Nanobody design against an Acinetobacter single-stranded DNA-binding protein

The target was a single-stranded DNA-binding protein from an unclassified Acinetobacter, or possibly one domain of it. The site lay mostly on beta strands, where aromatic and aliphatic side chains were mixed with charged ones.

Target sequence: MIEALVSGKMLAKPTQKEGKNKKPFVLARVTAQSHNEDSVTVSVIAFNEDAQETLLKLDKGDLVSIAGKASPKLWEDLKGEKHSSLDLVANRVLTVFDATATNSQKAEGANV

Starting nanobody sequence: EVQLVESGGGLVQAGGSLRLSCVASGIKYGFHNHAWYRQPPGNERDWVATIFSDDVLQADSVKGRFTVSRDNAKNTLYLQMNSLEPEDTATYYCWDDVWDIWGQGTLVTVSS

Computed backbone of the complex, before any changes:
Amino acid sequence: MIEALVSGKMLAKPTQKEGKNKKPFVLARVTAQSHNEDSVTVSVIAFNEDAQETLLKLDKGDLVSIAGKASPKLWEDLKGEKHSSLDLVANRVLTVFDATATNSQKAEGANV
Amino acid sequence: EVQLVESGGGLVQAGGSLRLSCVASGIKYGFHNHAWYRQPPGNERDWVATIFSDDVLQADSVKGRFTVSRDNAKNTLYLQMNSLEPEDTATYYCWDDVWDIWGQGTLVTVSS
């Protein structure tokens, strides 16, 4: 088992493949960029509700970080080019919007 | 040139079994993720099962009755359907996530 944290850009709007029973999931594809190099495609599936909700708020091109269980893959496209890819079962999805919370600074300022 | 062809559908009595096949052409590597969906008459497509990496996930409505397997050497995805019920009547489709394509479907009719 390989656990990984992957940061990249959403390749497309995520898709919730329909499950009318009670086990929905969300599929997504992410491009993880190497510095000055080709990108790696990451296939993502999310079962847990928080990961699904976070993914569904994203659009193509949005930055995302995903922690989960990874499986490396090799595949060949229609042009005969070989690609490395990663299959990722998402445990946690983070966006770049980590808003800094305004905390008790104003209450502490009243004491100081 | 990438195509998915489903086969193995037909008429079967309740309690019977069928095995569906989905043959992929134009792909050399990287059967990544495949899913079976079904479309009951007059309804929208509904998720049946997904194979993601080495993991198989199934809708609750088919759990314990349907089995998904894959033969990578033959580029073939299988759906073994046992204990069929009239509610399983639908056109069954396979889907490939790498190319985002569907097959033409194979009709399964389960009579009482």

Numbering ran sequentially along each chain, without an antibody scheme. All structures were predicted, and effects on binding were computed from them rather than measured. Each trial mutated the working design, the best nanobody so far, and was compared with it.

Trial 1 changed phenylalanine 52 to proline and valine 98 to threonine. What this did, basically, was reduce predicted binding. Phe52, in CDR2, had lain across the target's Ser43, Val44, Ile45, Asp87, Leu88 and Val89, while Val98, in CDR3, only grazed the target's Arg29. The variant could not be placed reliably, perhaps because proline is too compact to cover those strands. The starting design was kept.

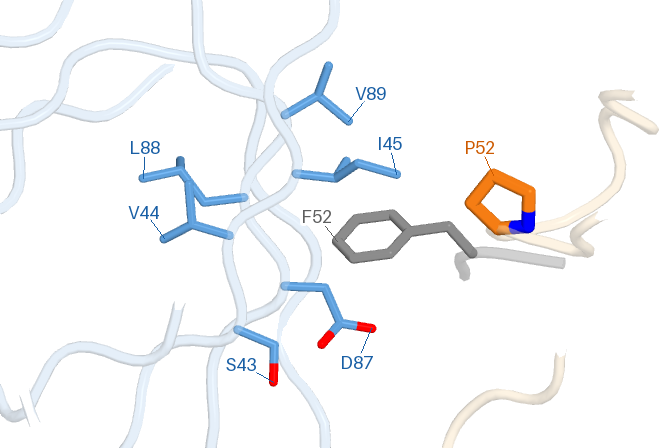
Phenylalanine 52 to proline, overlaid on the earlier pose near target Ser43, Ile45 and Asp87, with the old side chain gray, the new one orange and target residues blue. Only one of the repeated predictions is pictured each time, with dashes for its possible hydrogen bonds; the description keeps to bonds found in a majority of the models.

Trial 2 changed tyrosine 29 to tryptophan, asparagine 33 to histidine and threonine 50 to phenylalanine. These mutations left the nanobody about as good a binder in the prediction. In CDR1, His33 gained a hydrogen bond to the target's Asp87, but Trp29 lost the tyrosine's contact with the target's Trp75. Phe50, in CDR2, reached the target's Phe25, Leu27 and Ile45. Gains and losses may have cancelled, and nothing was carried forward.

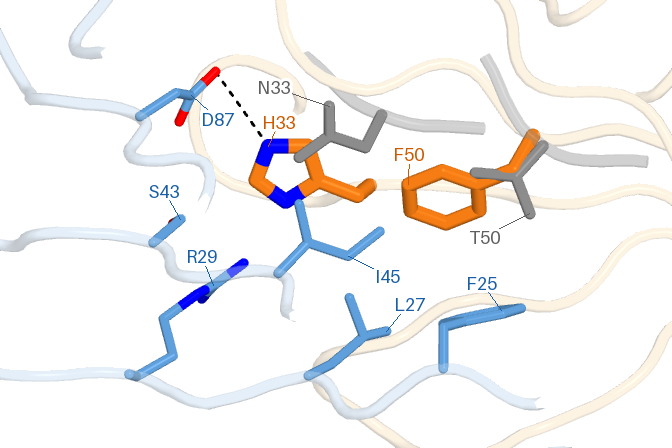
Asparagine 33 to histidine and threonine 50 to phenylalanine, with target Phe25, Leu27, Ile45 and Asp87.

Trial 3 changed phenylalanine 52 to leucine and serine 53 to proline. The predicted result was a setback, with no dependable binding geometry. Leucine lacks the broad face of a ring, and proline has no hydroxyl to replace the hydrogen bonds from Ser53 to the target's Ser71 and Lys73. Either loss could have mattered.

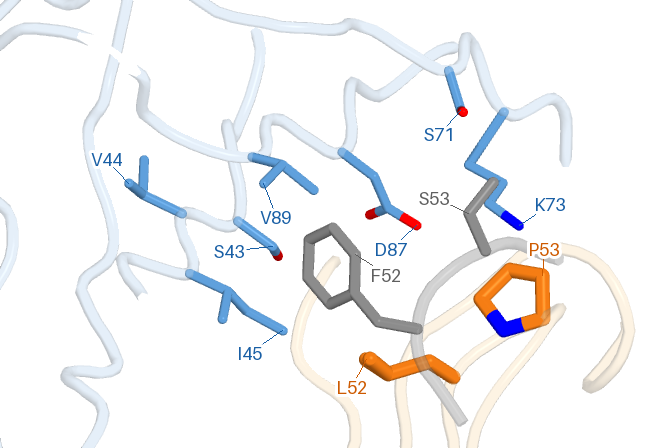
Phenylalanine 52 to leucine and serine 53 to proline, with target Ile45, Ser71 and Lys73.

Trial 4 changed phenylalanine 52 to tyrosine, leucine 57 to isoleucine and aspartate 100 to histidine. Their effect was to reduce predicted binding. Leu57, in CDR2, had rested on the target's Phe47, and Asp100, in CDR3, had brushed the target's Lys17. The variant's placement was uncertain even with a ring at 52. The added hydroxyl may have fitted poorly, although either other mutation could have been responsible.

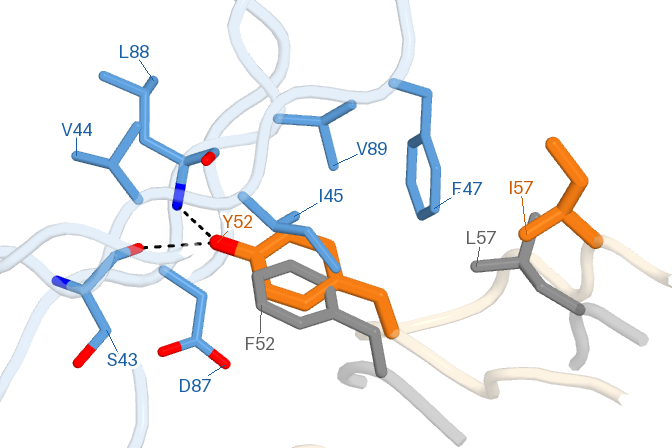
Phenylalanine 52 to tyrosine and leucine 57 to isoleucine, with target Ile45, Phe47 and Val89.

Trial 5 changed phenylalanine 52 to asparagine and serine 53 to aspartate. The pair left the nanobody a weaker predicted binder, without a clear docking position. A small amide was probably poor cover for the target's Ile45 and Val89, and the acid at 53 might have been repelled by the target's Asp87 despite the nearby lysine.

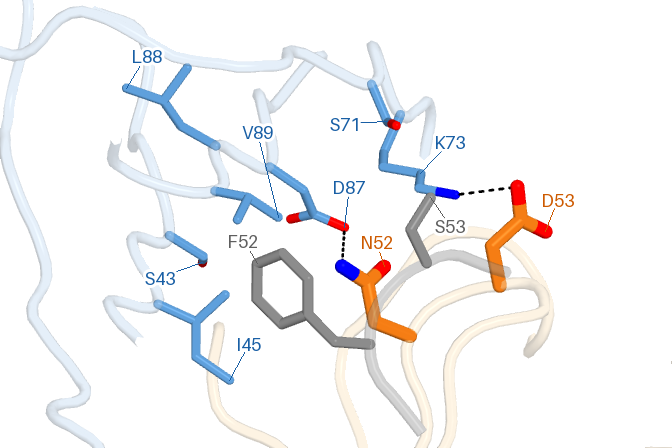
Phenylalanine 52 to asparagine and serine 53 to aspartate, with target Ile45, Lys73 and Asp87.

Trial 6 changed tyrosine 29 to leucine, glycine 30 to aspartate and aspartate 97 to glutamine. In summary, this was a predicted setback, and the modelled complex was unreliable. Asp97, in CDR3, had formed a salt bridge and a backbone hydrogen bond with the target's Arg29, and neutral glutamine cannot form a salt bridge. The binder also gave up the ring that lay on the target's Trp75 and a flexible glycine, so the cause remained open.

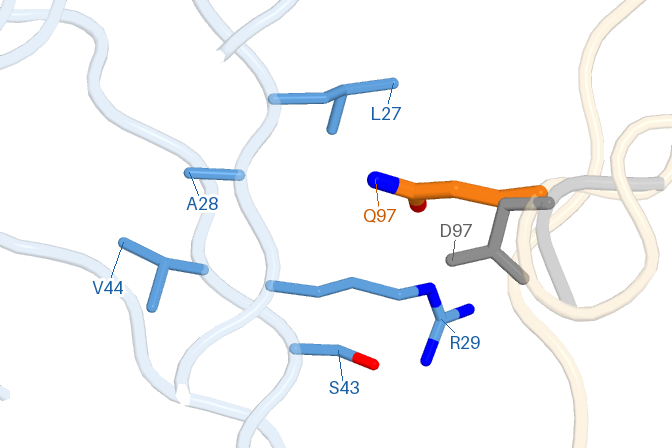
Aspartate 97 to glutamine, overlaid on the earlier pose near target Leu27, Arg29 and Ser43.

Trial 7 changed tyrosine 29 to leucine, phenylalanine 52 to leucine and valine 98 to proline. What these did was lower predicted binding. The binder lost aromatic rings at both the target's Trp75 and the patch around its Ile45, while proline may have constrained CDR3. No convincing arrangement emerged.

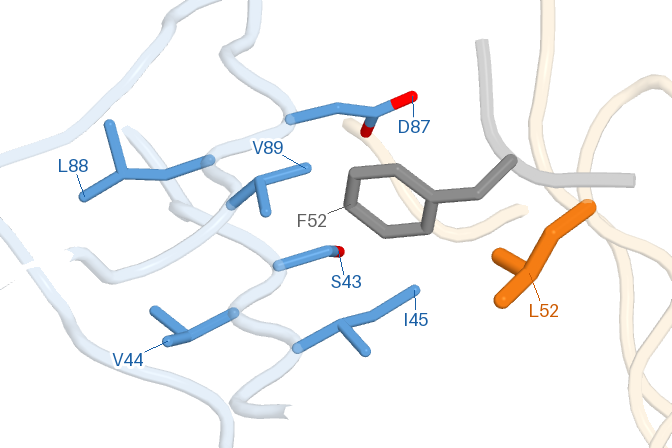
Phenylalanine 52 to leucine, with target Ser43, Ile45, Asp87 and Val89.

Trial 8 changed phenylalanine 52 to isoleucine and aspartate 100 to asparagine. This left a binder predicted to be weaker, whose position was uncertain. Asp100 had made little contact, which pointed tentatively to position 52. Isoleucine is hydrophobic but not flat, so shape may have mattered as well as greasiness.

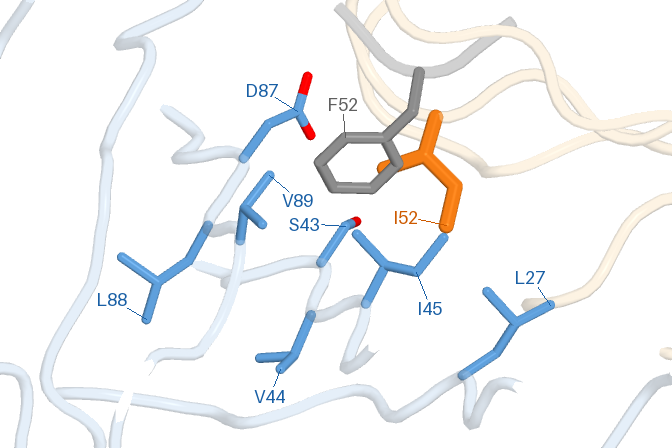
Phenylalanine 52 to isoleucine, with target Leu27, Ser43, Ile45 and Val89.

Trial 9 changed glycine 30 to asparagine, threonine 50 to serine and leucine 57 to arginine. The predicted change was roughly neutral. Asn30 gained a hydrogen bond to the backbone of the target's Leu74, while the binder's Lys28 lost its salt bridge to the target's Glu76. Ser50, like threonine, only skimmed the target's Phe25. Arg57 still lay against the target's Phe47, as its long side chain allowed. The starting design remained the working design.

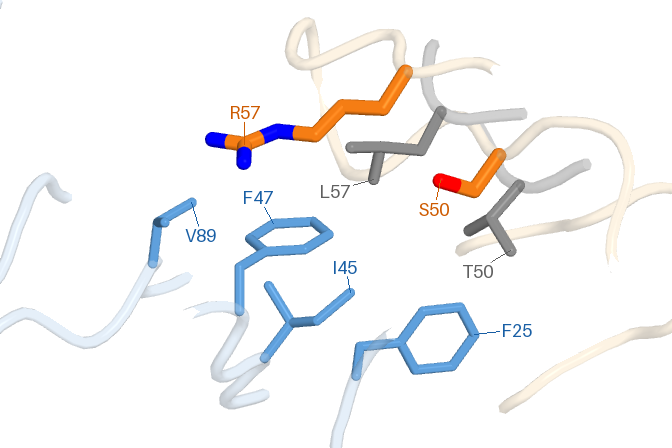
Leucine 57 to arginine and threonine 50 to serine, with target Phe25 and Phe47.

Trial 10 changed glycine 26 to leucine, phenylalanine 52 to glutamine and serine 53 to glutamate. The net effect was to reduce predicted binding, and no trustworthy complex resulted. Gly26, in CDR1, had sat at the fringe of the target's Leu78. Crowding there was possible, as was a poor fit of polar Gln52 and charged Glu53 against the strands.

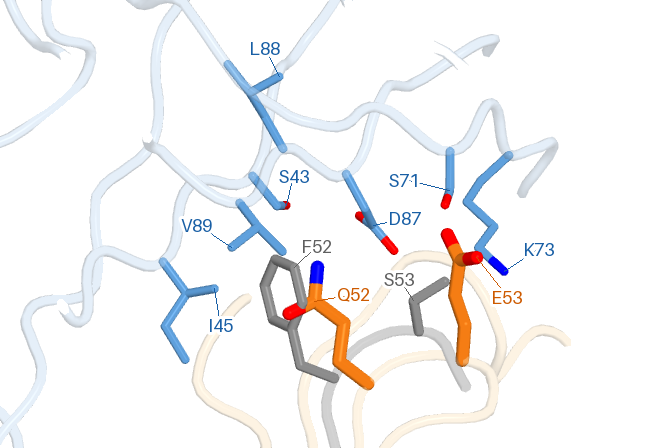
Phenylalanine 52 to glutamine and serine 53 to glutamate, overlaid on the earlier pose near target Ile45, Lys73 and Asp87.

Trial 11 changed phenylalanine 31 to isoleucine and aspartate 97 to phenylalanine. The pair left the nanobody a far stronger predicted binder. Phe97 gave up the salt bridge to the target's Arg29 but kept the backbone hydrogen bond, and its ring settled on the target's Leu27 and Ser43. Position 31, in CDR1, had no persistent contact before or after.

The binder also shifted. Its Tyr29 formed a backbone hydrogen bond with the target's Glu76, Leu57 reached the target's Phe25, and Trp95 moved from the target's Leu27 to Arg29. Binder Tyr37 and Phe52 lost their packing on target Lys17 and Val89, respectively. Covering exposed leucine with a ring may have helped, but Ile31 could have reshaped its loop, and neither mutation was tested alone. Both entered the working design.

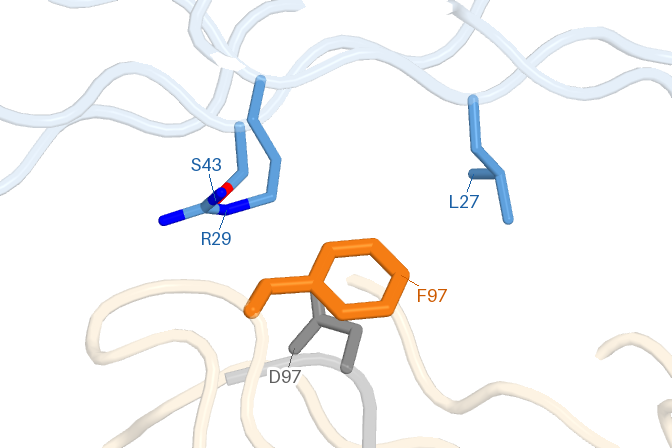
Aspartate 97 to phenylalanine, with target Leu27, Arg29 and Ser43.

Trial 12 changed isoleucine 27 to methionine and alanine 59 to tyrosine. The prediction was a large setback. Ile27, in CDR1, had packed against the target's Trp75, whereas Met27 only brushed the target's Glu76 and Leu78. Tyr59, in CDR2, gained contact with the target's Gly19, Phe25 and Phe47, and binder Asp54 formed a salt bridge with target Lys73. However, binder Leu57 left target Phe25, and binder Ser53 lost a hydrogen bond to target Asp87. The new contacts apparently did not repay the losses.

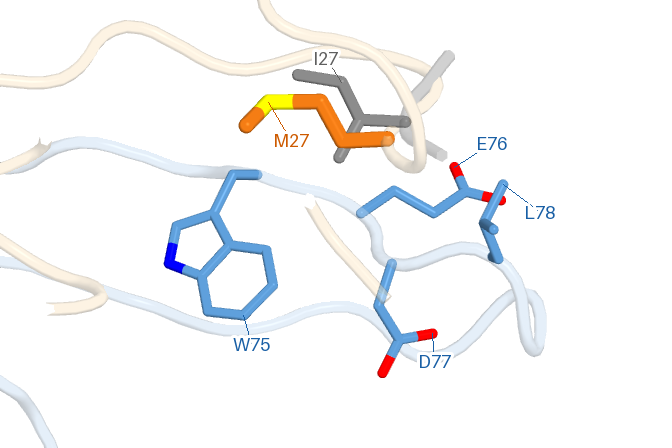
Isoleucine 27 to methionine, with target Trp75, Glu76 and Leu78.

Trial 13 changed lysine 28 to asparagine, asparagine 33 to tryptophan and tryptophan 99 to aspartate. What they did was cut predicted binding sharply, leaving no credible placement. Lys28 had held the target's Glu76 through a salt bridge, packing and a backbone hydrogen bond. Asn33 had hydrogen-bonded to the target's Asp87, and Trp99, in CDR3, had lain on the target's Trp75. Each replacement plausibly mismatched its partner in charge, size or polarity.

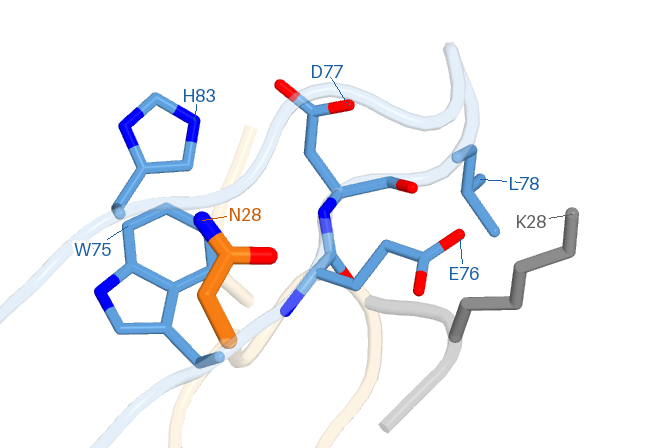
Lysine 28 to asparagine, overlaid on the earlier pose near target Trp75, Glu76 and Leu78.

Trial 14 changed lysine 28 to proline, tyrosine 29 to glutamine and isoleucine 31 to leucine. This left the nanobody a far weaker predicted binder, with an unresolved position. Binder residues 28 and 29 had both paired with the backbone of the target's Glu76. Proline has neither a backbone NH nor a positive charge, so it may have broken that attachment, though the other mutations could have contributed.

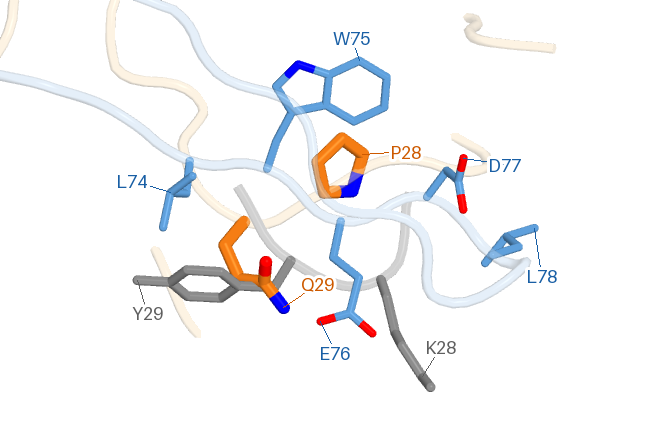
Lysine 28 to proline and tyrosine 29 to glutamine, overlaid on the earlier pose near target Trp75 and Glu76.

Trial 15 changed aspartate 55 to tyrosine, glutamine 58 to tyrosine and valine 98 to leucine. In summary, this was a predicted improvement. In CDR2, Tyr55 reached the target's Phe47 and Val89, where aspartate had made no lasting contact, while position 58 stayed peripheral. Leu98 kept the backbone hydrogen bond to the target's Arg29 and added packing on its Thr41 and Trp75. Binder Tyr29 and Trp47 also gained packing on target Glu76 and Glu18, respectively. Longer side chains probably covered more nonpolar surface, although their shares could not be separated. All three mutations were carried forward.

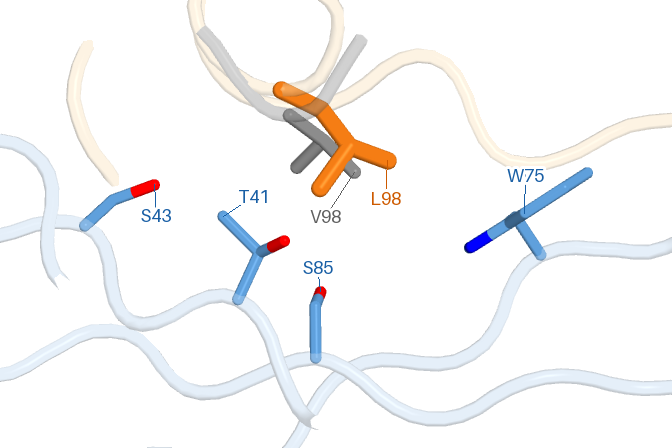
Valine 98 to leucine, with target Thr41, Ser43, Trp75 and Ser85.

Trial 16 changed phenylalanine 97 to glutamate, leucine 98 to tyrosine and aspartate 100 to glutamine. These basically left predicted binding as it was. Glu97 lost contact with the target's Leu27 but hydrogen-bonded to its Ser43 and formed a salt bridge with its Arg29, replacing the one Asp100 had made. Tyr98 kept leucine's contacts and added the target's Ser85, while the binder's His32 moved from target Lys73 and Leu74 to Trp75. Position 97 thus seemed able to use either nonpolar or charged partners. The working design was unchanged.

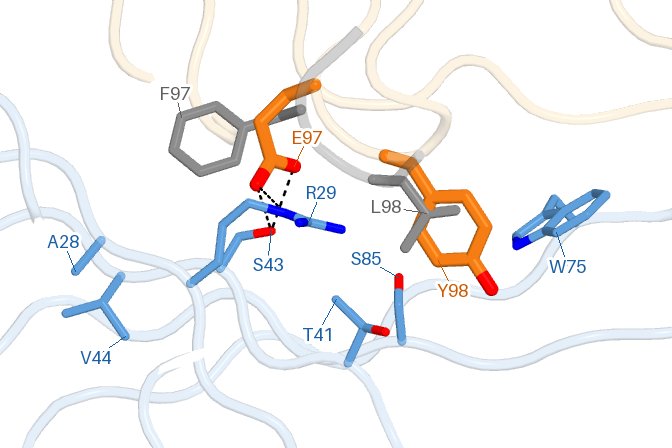
Leucine 98 to tyrosine and phenylalanine 97 to glutamate, with target Arg29, Ser43, Trp75 and Ser85.

Trial 17 changed glycine 26 to alanine and glycine 30 to asparagine. The pair left a weaker binder in the prediction. Ala26 packed on the target's Leu78 as the binder's Lys28 lost that contact, and binder Tyr29 gained target Trp75. Asn30 made no stable contact, unlike in trial 9. These exchanges did not clearly explain the decline, and the mutations were dropped.

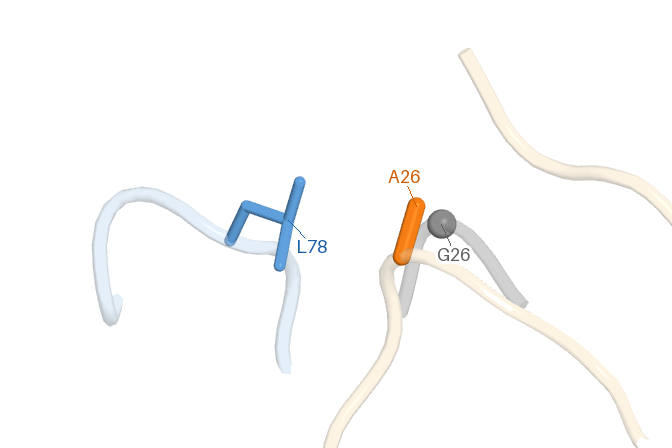
Glycine 26 to alanine, with target Leu78.

Trial 18 changed serine 53 to glycine and aspartate 100 to glutamine. The predicted outcome was about neutral. Ser53 by then touched the target only lightly, and Gln100 stayed against the target's Arg29 without a salt bridge. Framework contacts rearranged around the target's residues 17 to 23. Neither the hydroxyl nor the charge appeared essential, and the working design stood.

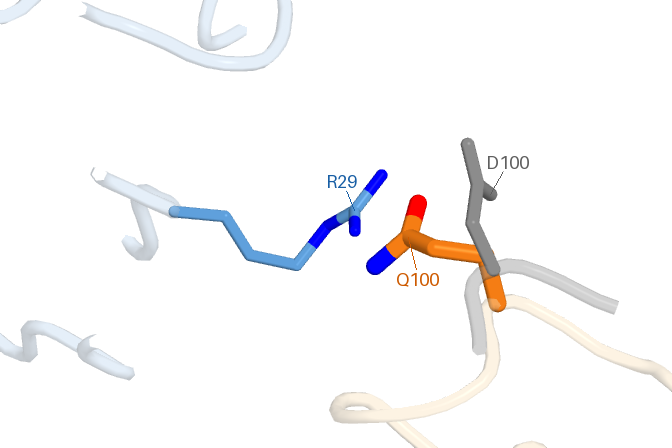
Aspartate 100 to glutamine, with target Arg29.

The best design came from trial 15, carrying Ile31, Tyr55, Tyr58, Phe97 and Leu98. It had a confidently modelled interface and was predicted to bind far better than the start.

Final nanobody sequence: EVQLVESGGGLVQAGGSLRLSCVASGIKYGIHNHAWYRQPPGNERDWVATIFSDYVLYADSVKGRFTVSRDNAKNTLYLQMNSLEPEDTATYYCWDFLWDIWGQGTLVTVSS

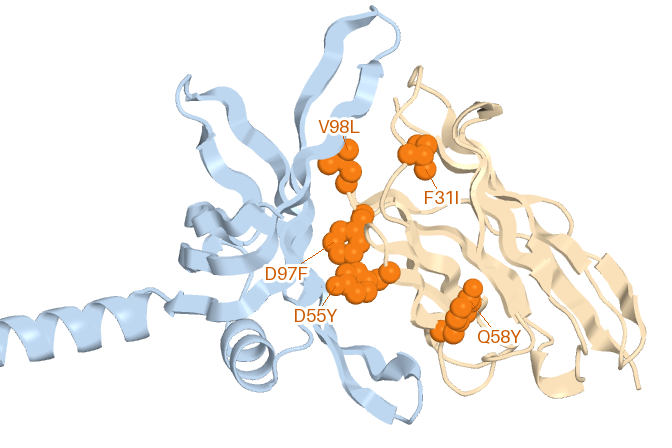
The final complex, with the target pale blue, the binder pale orange and side chains differing from the start as orange spheres.

The predictions favored broad nonpolar coverage of the target's strands. Binder Phe52 lay over target Ser43, Val44, Ile45 and Asp87, and every variant replacing it fared worse, though always alongside other mutations. Binder Tyr55 and Leu57 covered target Phe47, while binder Ile27, Leu98 and Trp99 gathered around target Trp75. Framework Tyr37 and Trp47 rested against target Lys17.

The favored polar contacts joined binder Lys28 and Tyr29 to target Glu76, binder Asn33 to target Asp87, and the CDR3 backbone to target Arg29. Position 97 accepted phenylalanine or, with accompanying changes, glutamate. Position 98 suited a large side chain such as leucine or tyrosine, and position 100 did not appear to need a charge. On these predictions, the changes to avoid were replacing Phe52, disturbing the CDR1 attachment to the target's Glu76, and stripping hydrophobic side chains from around its Trp75.